User: The target is a DRBM domain-containing protein from Fistulina hepatica, and the binder is an antibody Fv.
Target sequence: MNNQHIDGSVRLNNYLQAKNRLNALNYEQYMEGPRNAPTWTVRVKIDGVVLGSASGRQIHIARDLAANQALETLIQAWGY
Starting VH and VL: VH: QVQLQQSGAEVKKPGESLKISCEASGYTSTKDFIGWVRQMPGKGLEWMGIIEIDESATRYSPPFQGQVTITADRSITTAYLEWSSLKASDTAMYYCARFDDDDDDDLKEPWGQGTLVTVSS VL: DIQMTQSPDSLAVSLGERATINCESSQTLLSDDSGDNWLAWYQQKPGQPPKLLISWASKRASGVPDRFSGSGSGTSFTLTISSLQAEDVAVYYCQQYYTYLYTFGQGTRLEIK

In silico complex, binder last:
């Protein structure tokens, strides 16, 4: 039940594709901390501007959260 | 057996861009990391940054953050080191090295043969 | 950022004698969960890439002669060459891989006295 954003990267991709803006999308991924307990950070950029950012122990969760943040921002700016 | 093959030596002028490569061949582990190391003439080894190949997740050493870009192509297990605008001070030997993230494995550390980059006015 | 400091910066040792190189880290390299020390030693000869000698503070890499040994734990580590050979003339580096922000020591030049 806590995983309502698990497909955030797919949803963002589909939104941008429908707007013909997929080429504006860029992901940046970083890792830090001790190698036996890493922290992953994902940033979602649209036209070079960071619109979503999340960190966590699992990169795919961080990616989906960051993507959902960016998607929420884009919907407010560009509409459904 | 893992092997690292680097792209050939480069002679460039200040202001030019450059992208050099490091191709890993052989066995794949569950995670592959490629790191880049600079050695300026007569100087020691300087860690520049590391990339995890599958996710393209990076960590740069502070002096190199924003100065170079490390990327990867997962389909050919290749890492890249890129400058948008070279400086004479970028003249150095550049090595790549493979690292394994698995605690239980022997550390196998093939190093690439090096790519000499010369930037002269 | 984990700083790695080697001592001495250079040394000269007679053939067949013992060479000792020290390395200190600004933070522990000992992993609580595995008991491993995330420390490597490299040898670099002129015109060549670095060659791995020791991993995990004390594990000799394949093909490395028995005269090379590593010891230490936590923040203090030692590379020992028990009987120096002519081919051991090189620069030696310690390197931590405890975090993804890897760092090298400044290097120790080893020469024949």
């Amino acid at each position: 039940m806590n995983n309502q954003h698990i497909d955030g990267s797919v949803r963002l991709n589909n939104y941008l594709q429908a707007k013909n803006r997929l080429n504006a999308l860029n992901y940046e991924q970083y890792m830090e901390g001790p190698r036996n307990a890493p922290t992953w950070t994902v940033r979602v950029k649209i036209d070079g501007v960071v619109l979503g950012s999340a960190s966590g122990r699992q990169i795919h969760i961080a990616r989906d959260l960051a993507a959902n943040q960016a998607l929420e921002t884009l919907i407010q700016a560009w509409g459904y | 057996q893992v092997q690292l093959q680097q792209s050939g030596a480069e002679v460039k002028k200040p202001g030019e861009s450059l992208k050099i490569s490091c191709e890993a061949s052989g066995y794949t582990s569950t995670k592959d990391f490629i790191g880049w190391v600079r050695q300026m003439p007569g100087k020691g080894l300087e860690w520049m940054g590391i990339i995890e190949i599958d996710e393209s997740a990076t960590r740069y050493s502070p002096p190199f953050q924003g100065q170079v870009t490390i990327t990867a192509d997962r389909s050919i297990t290749t890492a890249y080191l890129e400058w948008s605008s070279l400086k004479a001070s970028d003249t150095a030997m550049y090595y790549c090295a493979r690292f394994d993230d698995d605690d239980d494995d022997d550390l196998k550390e093939p190093w690439g043969q090096g790519t000499l980059v010369t930037v002269s006015s | 950022d984990i700083q790695m400091t080697q001592s001495p910066d250079s040394l000269a040792v007679s053939l067949g004698e013992r060479a000792t190189i020290n390395c200190e880290s600004s933070q522990t390299l000992l992993s609580d969960d595995s008991g491993d020390n995330w420390l490597a030693w490299y040898q670099q000869k002129p015109g060549q890439p670095p060659k791995l000698l020791i991993s995990w503070a004390s594990k000799r890499a394949s093909g490395v002669p028995d005269r090379f040994s590593g010891s230490g734990s936590g923040t203090s580590f030692t590379l020992t060459i028990s009987s120096l050979q002519a081919e051991d003339v090189a620069v030696y580096y310690c390197q931590q891989y405890y975090t993804y922000l890897y760092t090298f020591g400044q290097g120790t030049r080893l020469e024949i006295k």
Structures and outcomes here are computed, not measured: each effect is read from how a structure prediction model scores the mutant's interface beside the baseline's. Numbering runs sequentially along each chain, and VH or VL marks the antibody's residues.
What's the verdict on VL S31R with VL Y100L? In the baseline, S31 in CDR-L1 hydrogen-bonds to the target's N36, and Y100 in CDR-L3 packs against the target's M31, E32, R35 and P38.

Expert: Unfavourable, with much weaker predicted binding. The mutant has no reliably modelled pose, so its new contacts can't be read. One likely factor is that leucine lacks the aromatic ring that tyrosine lays across those four target residues, but the two mutations can't be separated. The baseline stays as it was.

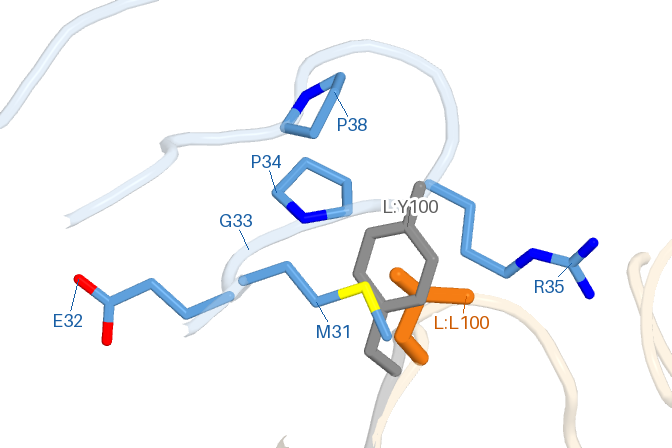
VL Y100L laid onto the baseline pose, with the old side chain in gray, the new one in orange and target residues including M31, E32, R35 and P38 in blue. The close-ups each come from a single predicted structure, whose polar contacts are dashed; some don't hold up in repeat predictions, and the text doesn't count them.

User: How does the double mutant VH R59S, VL Y100F fare against the target compared with the baseline? R59, in CDR-H2, packs on the target's E32 and forms a salt bridge with it. Y100 is the same CDR-L3 tyrosine as before.

Expert: It is predicted to fare better. F100 keeps all four of tyrosine's packing partners and adds backbone-to-backbone hydrogen bonding with the target's G33. S59 gives up the salt bridge and packs on M31 instead, while VH Y60 gains packing on the target's Y30. The ring seems to matter more at VL 100 than the hydroxyl, though the gain belongs to the pair. Both mutations join the baseline.

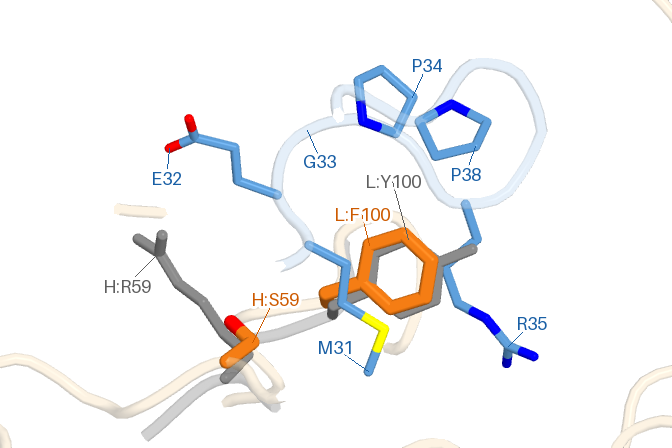
VL Y100F and VH R59S beside target residues M31, E32, G33, P34, R35 and P38.

User: Is VH D100S with VH D101N a favourable change for binding the target? Both sit in CDR-H3. D100 only grazes the target's R35, whereas D101 forms a salt bridge with it.

Expert: No, unfavourable: a large predicted loss. The model doesn't settle on a trustworthy pose, so no replacement contacts can be named. Asparagine is neutral and can't form a salt bridge with R35, which probably contributes. The baseline is unchanged.

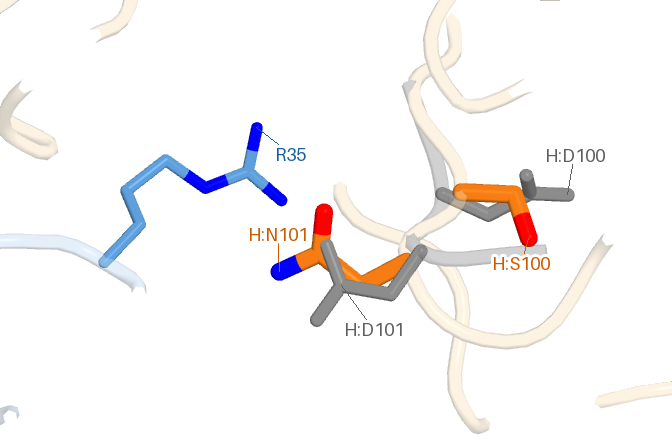
VH D101N and VH D100S laid onto the baseline pose, near the target's R35.

User: What's the verdict on VH S56M with VH D101R? S56, in CDR-H2, makes only marginal contact with the target's Q29, and D101 still holds its salt bridge with R35.

Expert: Unfavourable, with far weaker binding predicted. Again the mutant's placement is too uncertain to read. D101R would set a positive charge near the positive R35, so repulsion is a plausible cause; what S56M adds is unknown. Neither mutation is kept.

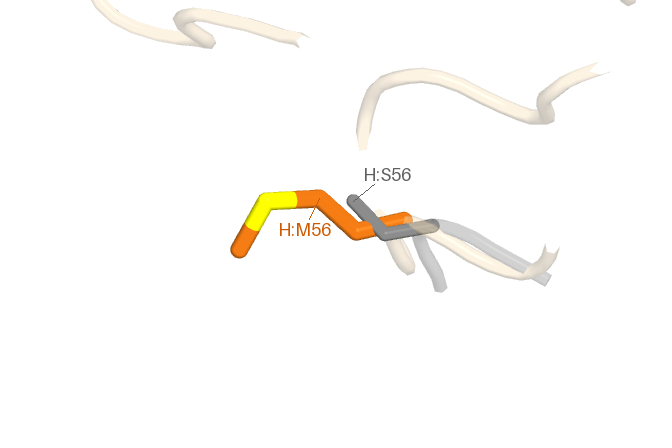
VH S56M laid onto the baseline pose, with no target residue close enough to be drawn.

User: How does VH E52L, on its own, compare with the baseline? E52 is in CDR-H2 and packs on the target's M31.

Expert: It is predicted to fare better. L52 still packs on M31 and now reaches the target's W40 as well. An uncharged, greasy side chain probably suits those two neighbours better than a glutamate with no charged partner listed there. E52L joins the baseline.

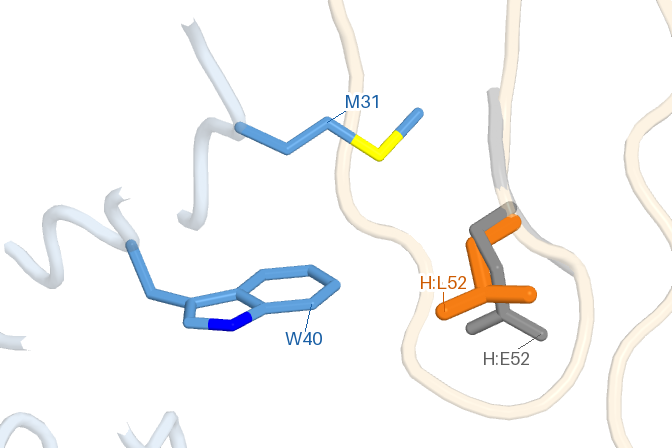
VH E52L beside the target's M31 and W40.

User: Is VL Y97I with VL T99L favourable for binding? Both are in CDR-L3: Y97 just brushes the target's R35, and T99 packs on the target's G33.

Expert: No, it is predicted to be strongly unfavourable. The modelled complex is too unsure to show what either new residue touches. Leucine is bulkier than threonine and may crowd the surface at G33, but the pair leaves the blame open. The baseline stands.

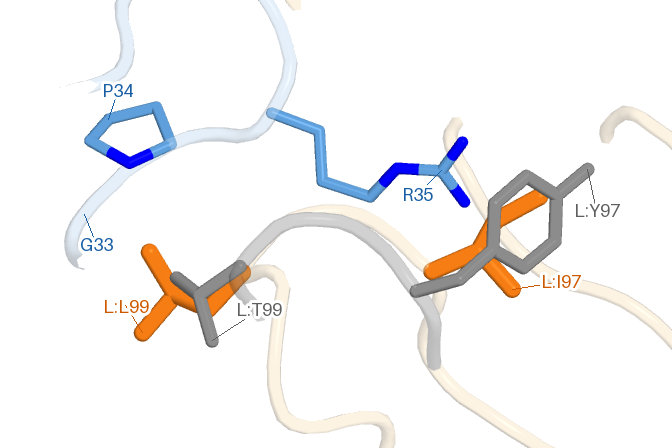
VL T99L and VL Y97I laid onto the baseline pose, near the target's G33, P34 and R35.

User: What's the verdict on VH L52V with VL Y102H? L52 packs on the target's M31 and W40. Y102, in CDR-L3, packs on R35 and hydrogen-bonds to it.

Expert: Unfavourable, with much weaker binding predicted. V52 keeps M31 but loses W40, as might be expected of a shorter side chain. H102 keeps both kinds of contact with R35. The one lost contact hardly accounts for so large a drop, so part of it stays unexplained. The baseline keeps L52 and Y102.

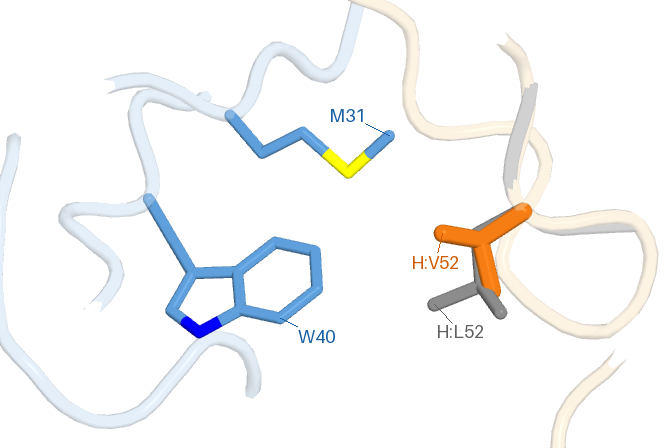
VH L52V beside the target's M31 and W40.

User: How does VH A57I fare against the baseline? A57 is in CDR-H2 and packs on the target's Q29 and W40.

Expert: Far worse, by prediction, even though I57 itself touches more: Q29, Y30, M31, W40 and I59. Meanwhile VH L52 loses its packing on M31 and W40, and VH E55 loses its packing on I59. The larger side chain probably pushes its neighbours out of place, costing more than it brings. A57 stays.

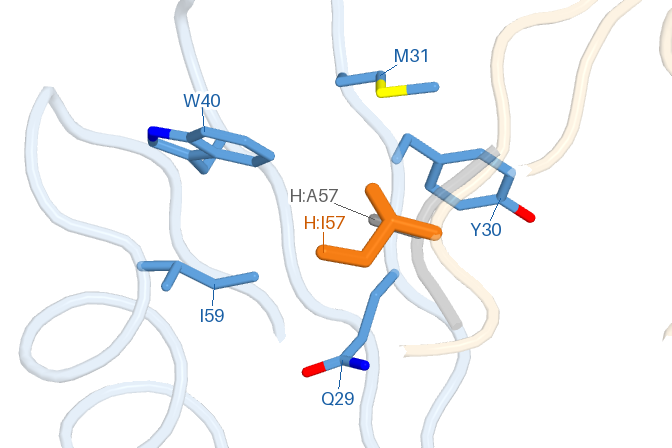
VH A57I beside the target's Q29, Y30, M31, W40 and I59.

User: Is VL F100T a favourable change for binding the target? F100 packs on M31, E32, R35 and P38, and shares backbone hydrogen bonding with G33.

Expert: No, unfavourable: binding is predicted to weaken. T100 keeps the backbone link to G33 but packs only on M31 and R35. The hydrogen bonds from VL S31 and VL D33 to the target's N36 also vanish. Threonine is smaller and has no ring, which likely explains the lost packing at E32 and P38. F100 stays in the baseline.

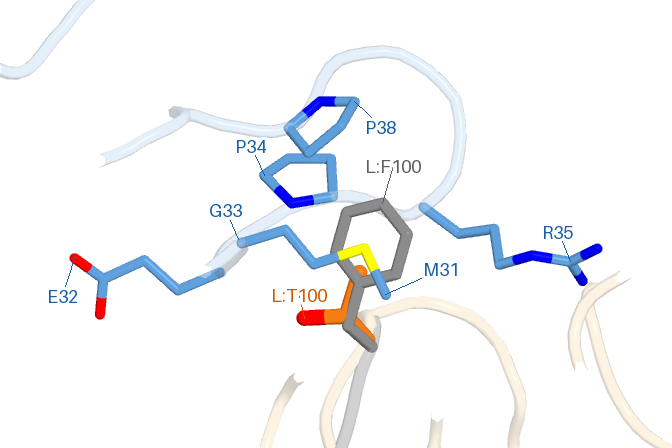
VL F100T beside the target's M31, E32, G33, P34, R35 and P38.

User: What's the verdict on VH T58I with VL W38E? T58, in CDR-H2, pairs backbone to backbone with the target's Q29 and M31. W38, in CDR-L1, packs on R35 and N36.

Expert: Favourable: binding is predicted to improve. I58 keeps the same backbone pairing, while E38 swaps packing for a salt bridge with R35. VL Y97 gains a backbone hydrogen bond to R35 and VL D33 packs on N36, though VL Y102 loses its hydrogen bond to R35. A negative charge plausibly suits R35, but the two mutations weren't tried apart. Both are carried forward.

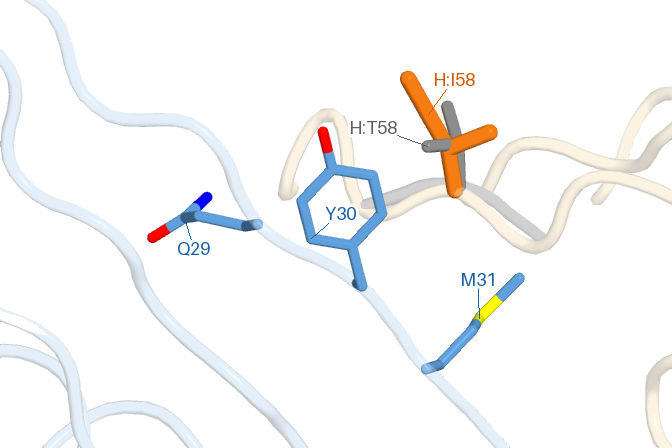
VH T58I beside the target's Q29, Y30 and M31.

User: How does VL S31D compare with the baseline? S31 hydrogen-bonds to the target's N36.

Expert: It is predicted to fare about equally. D31 keeps the hydrogen bond to N36. VL T99 gains packing on P34, while VL D33 loses its packing on N36. Both side chains are small and polar, which may be why little changes. The baseline keeps S31.

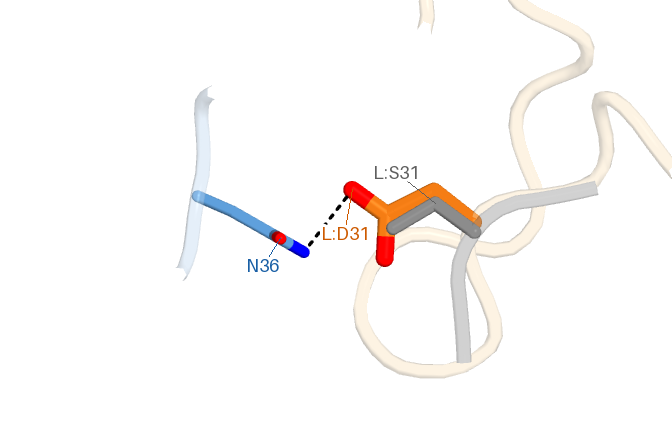
VL S31D beside the target's N36.

User: Is VH S59M favourable for binding? S59 packs on the target's M31, and its side chain hydrogen-bonds to M31's backbone.

Expert: No, unfavourable, with weaker binding predicted. M59 packs on M31 and E32, but the hydrogen bond is gone. Methionine's nonpolar side chain can't replace it, and the extra packing apparently doesn't compensate. S59 stays.

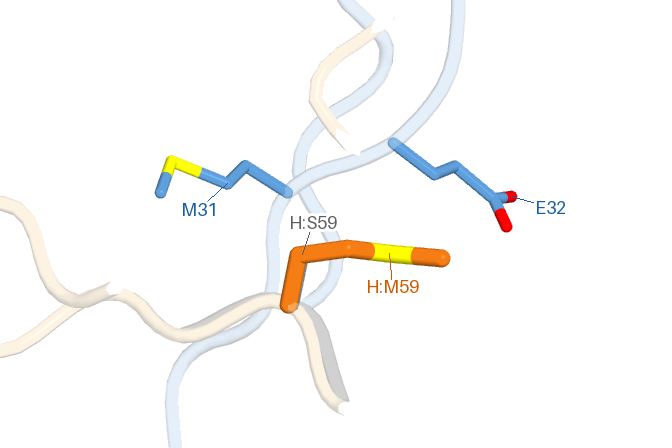
VH S59M beside the target's M31 and E32.

User: What's the verdict on VH I58A with VL F100R? I58 pairs through its backbone with Q29 and M31; F100 has its packing on M31, E32, R35 and P38 and its backbone link to G33.

Expert: Unfavourable, with a large predicted loss. No dependable pose emerges. F100R removes the ring and brings a positive charge close to R35, a likely problem. The share due to I58A can't be told. The baseline is unchanged.

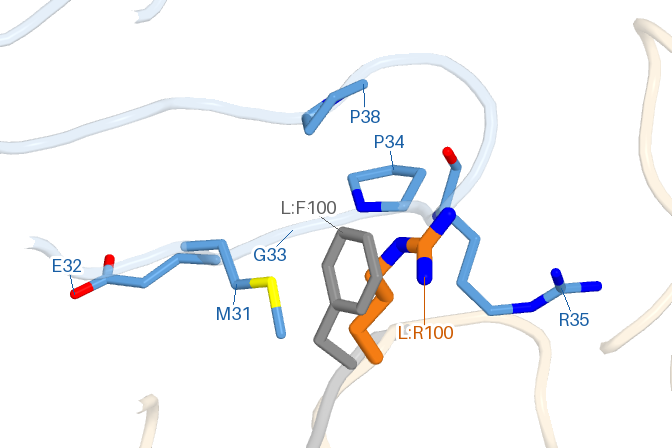
VL F100R laid onto the baseline pose, near target residues including M31, E32, R35 and P38.

User: How does VH I58P with VL Y97L fare? I58 has the backbone pairing just described, and Y97 makes a backbone hydrogen bond to R35.

Expert: Much worse, by prediction, and the mutant's contacts can't be read with any confidence. Proline lacks the backbone N–H that other residues have, so I58P may disrupt the pairing with Q29 and M31. Y97L could also contribute. Neither is kept.

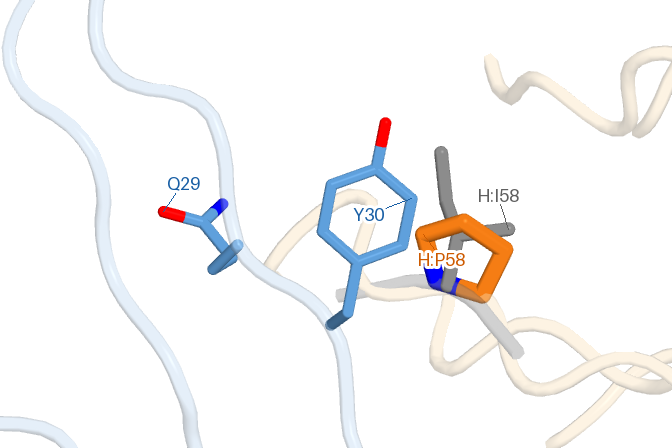
VH I58P beside the target's Q29 and Y30.

User: Is VH A57Y with VL Y102K a favourable change? A57 packs on Q29 and W40, and Y102 packs on R35.

Expert: No, it is predicted to be highly unfavourable, with no interface modelled clearly enough to interpret. Tyrosine is far larger than alanine, and Y102K puts a second positive charge near R35. Either could hurt, and the pair doesn't say which does. The baseline holds.

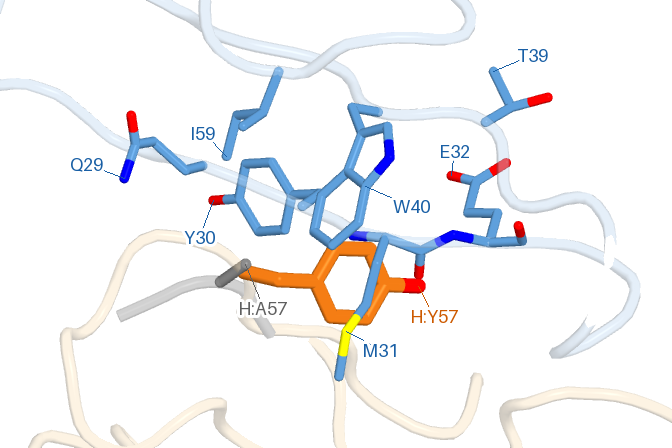
VH A57Y laid onto the baseline pose, near target residues including Q29, Y30, M31, W40 and I59.

User: What's the verdict on VH I51P with VH E55R? Both are in CDR-H2. I51 barely meets M31, while E55 packs on I59, forms a salt bridge with the target's R63 and makes a backbone hydrogen bond to Q29.

Expert: Unfavourable, with far weaker predicted binding and an unresolved pose. E55R would replace an attraction to R63 with a likely repulsion, though I51P may share the blame. The baseline remains.

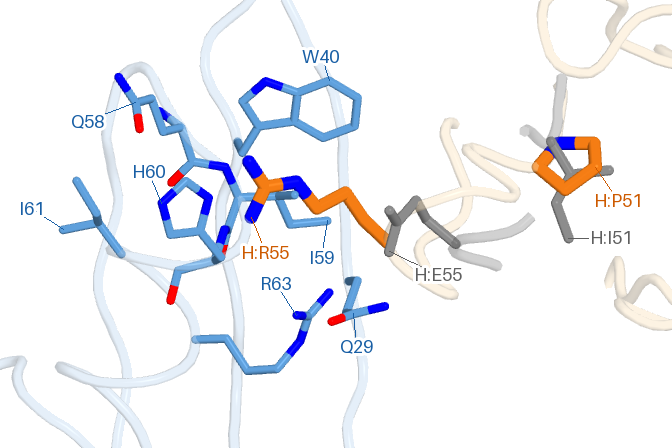
VH E55R and VH I51P laid onto the baseline pose, near target residues including Q29, I59 and R63.

User: Which design is best overall?

Expert: The baseline carrying VH E52L, T58I and R59S with VL W38E and Y100F. It is predicted to bind far better than the start, though its modelled interface is only moderately confident.
Best VH and VL: VH: QVQLQQSGAEVKKPGESLKISCEASGYTSTKDFIGWVRQMPGKGLEWMGIILIDESAISYSPPFQGQVTITADRSITTAYLEWSSLKASDTAMYYCARFDDDDDDDLKEPWGQGTLVTVSS VL: DIQMTQSPDSLAVSLGERATINCESSQTLLSDDSGDNELAWYQQKPGQPPKLLISWASKRASGVPDRFSGSGSGTSFTLTISSLQAEDVAVYYCQQYYTFLYTFGQGTRLEIK

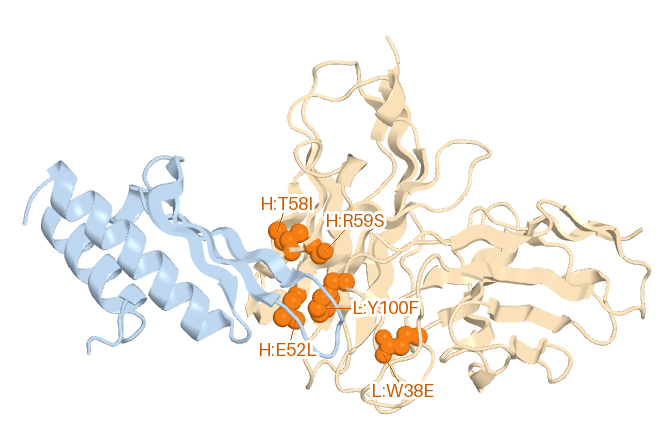
The whole complex, with the target in pale blue, the binder in pale orange and the side chains that differ from the start as orange spheres.

User: What does this target want from a binder?

Expert: The predictions favor an aromatic ring at VL 100, over M31, E32, R35 and P38. Phenylalanine serves well; threonine alone weakens binding, and leucine and arginine appear only in failing pairs.

Around M31 and W40, they favor leucine at VH 52 and a small residue at VH 57, where isoleucine alone is very harmful. At VH 59, serine is favored over methionine, probably for its hydrogen bond to M31's backbone. VH 58 matters for its backbone pairing with Q29 and M31: isoleucine keeps it, and proline is a risk.

For the target's positive residues, they favor acids: VH D101 and VL E38 facing R35, and VH E55 facing R63. Avoid placing positive charge there, although every such attempt was part of a pair. Near N36, VL 31 accepts either serine or aspartate. At G33, keeping threonine at VL 99 is the cautious choice, since leucine was tried only alongside another mutation.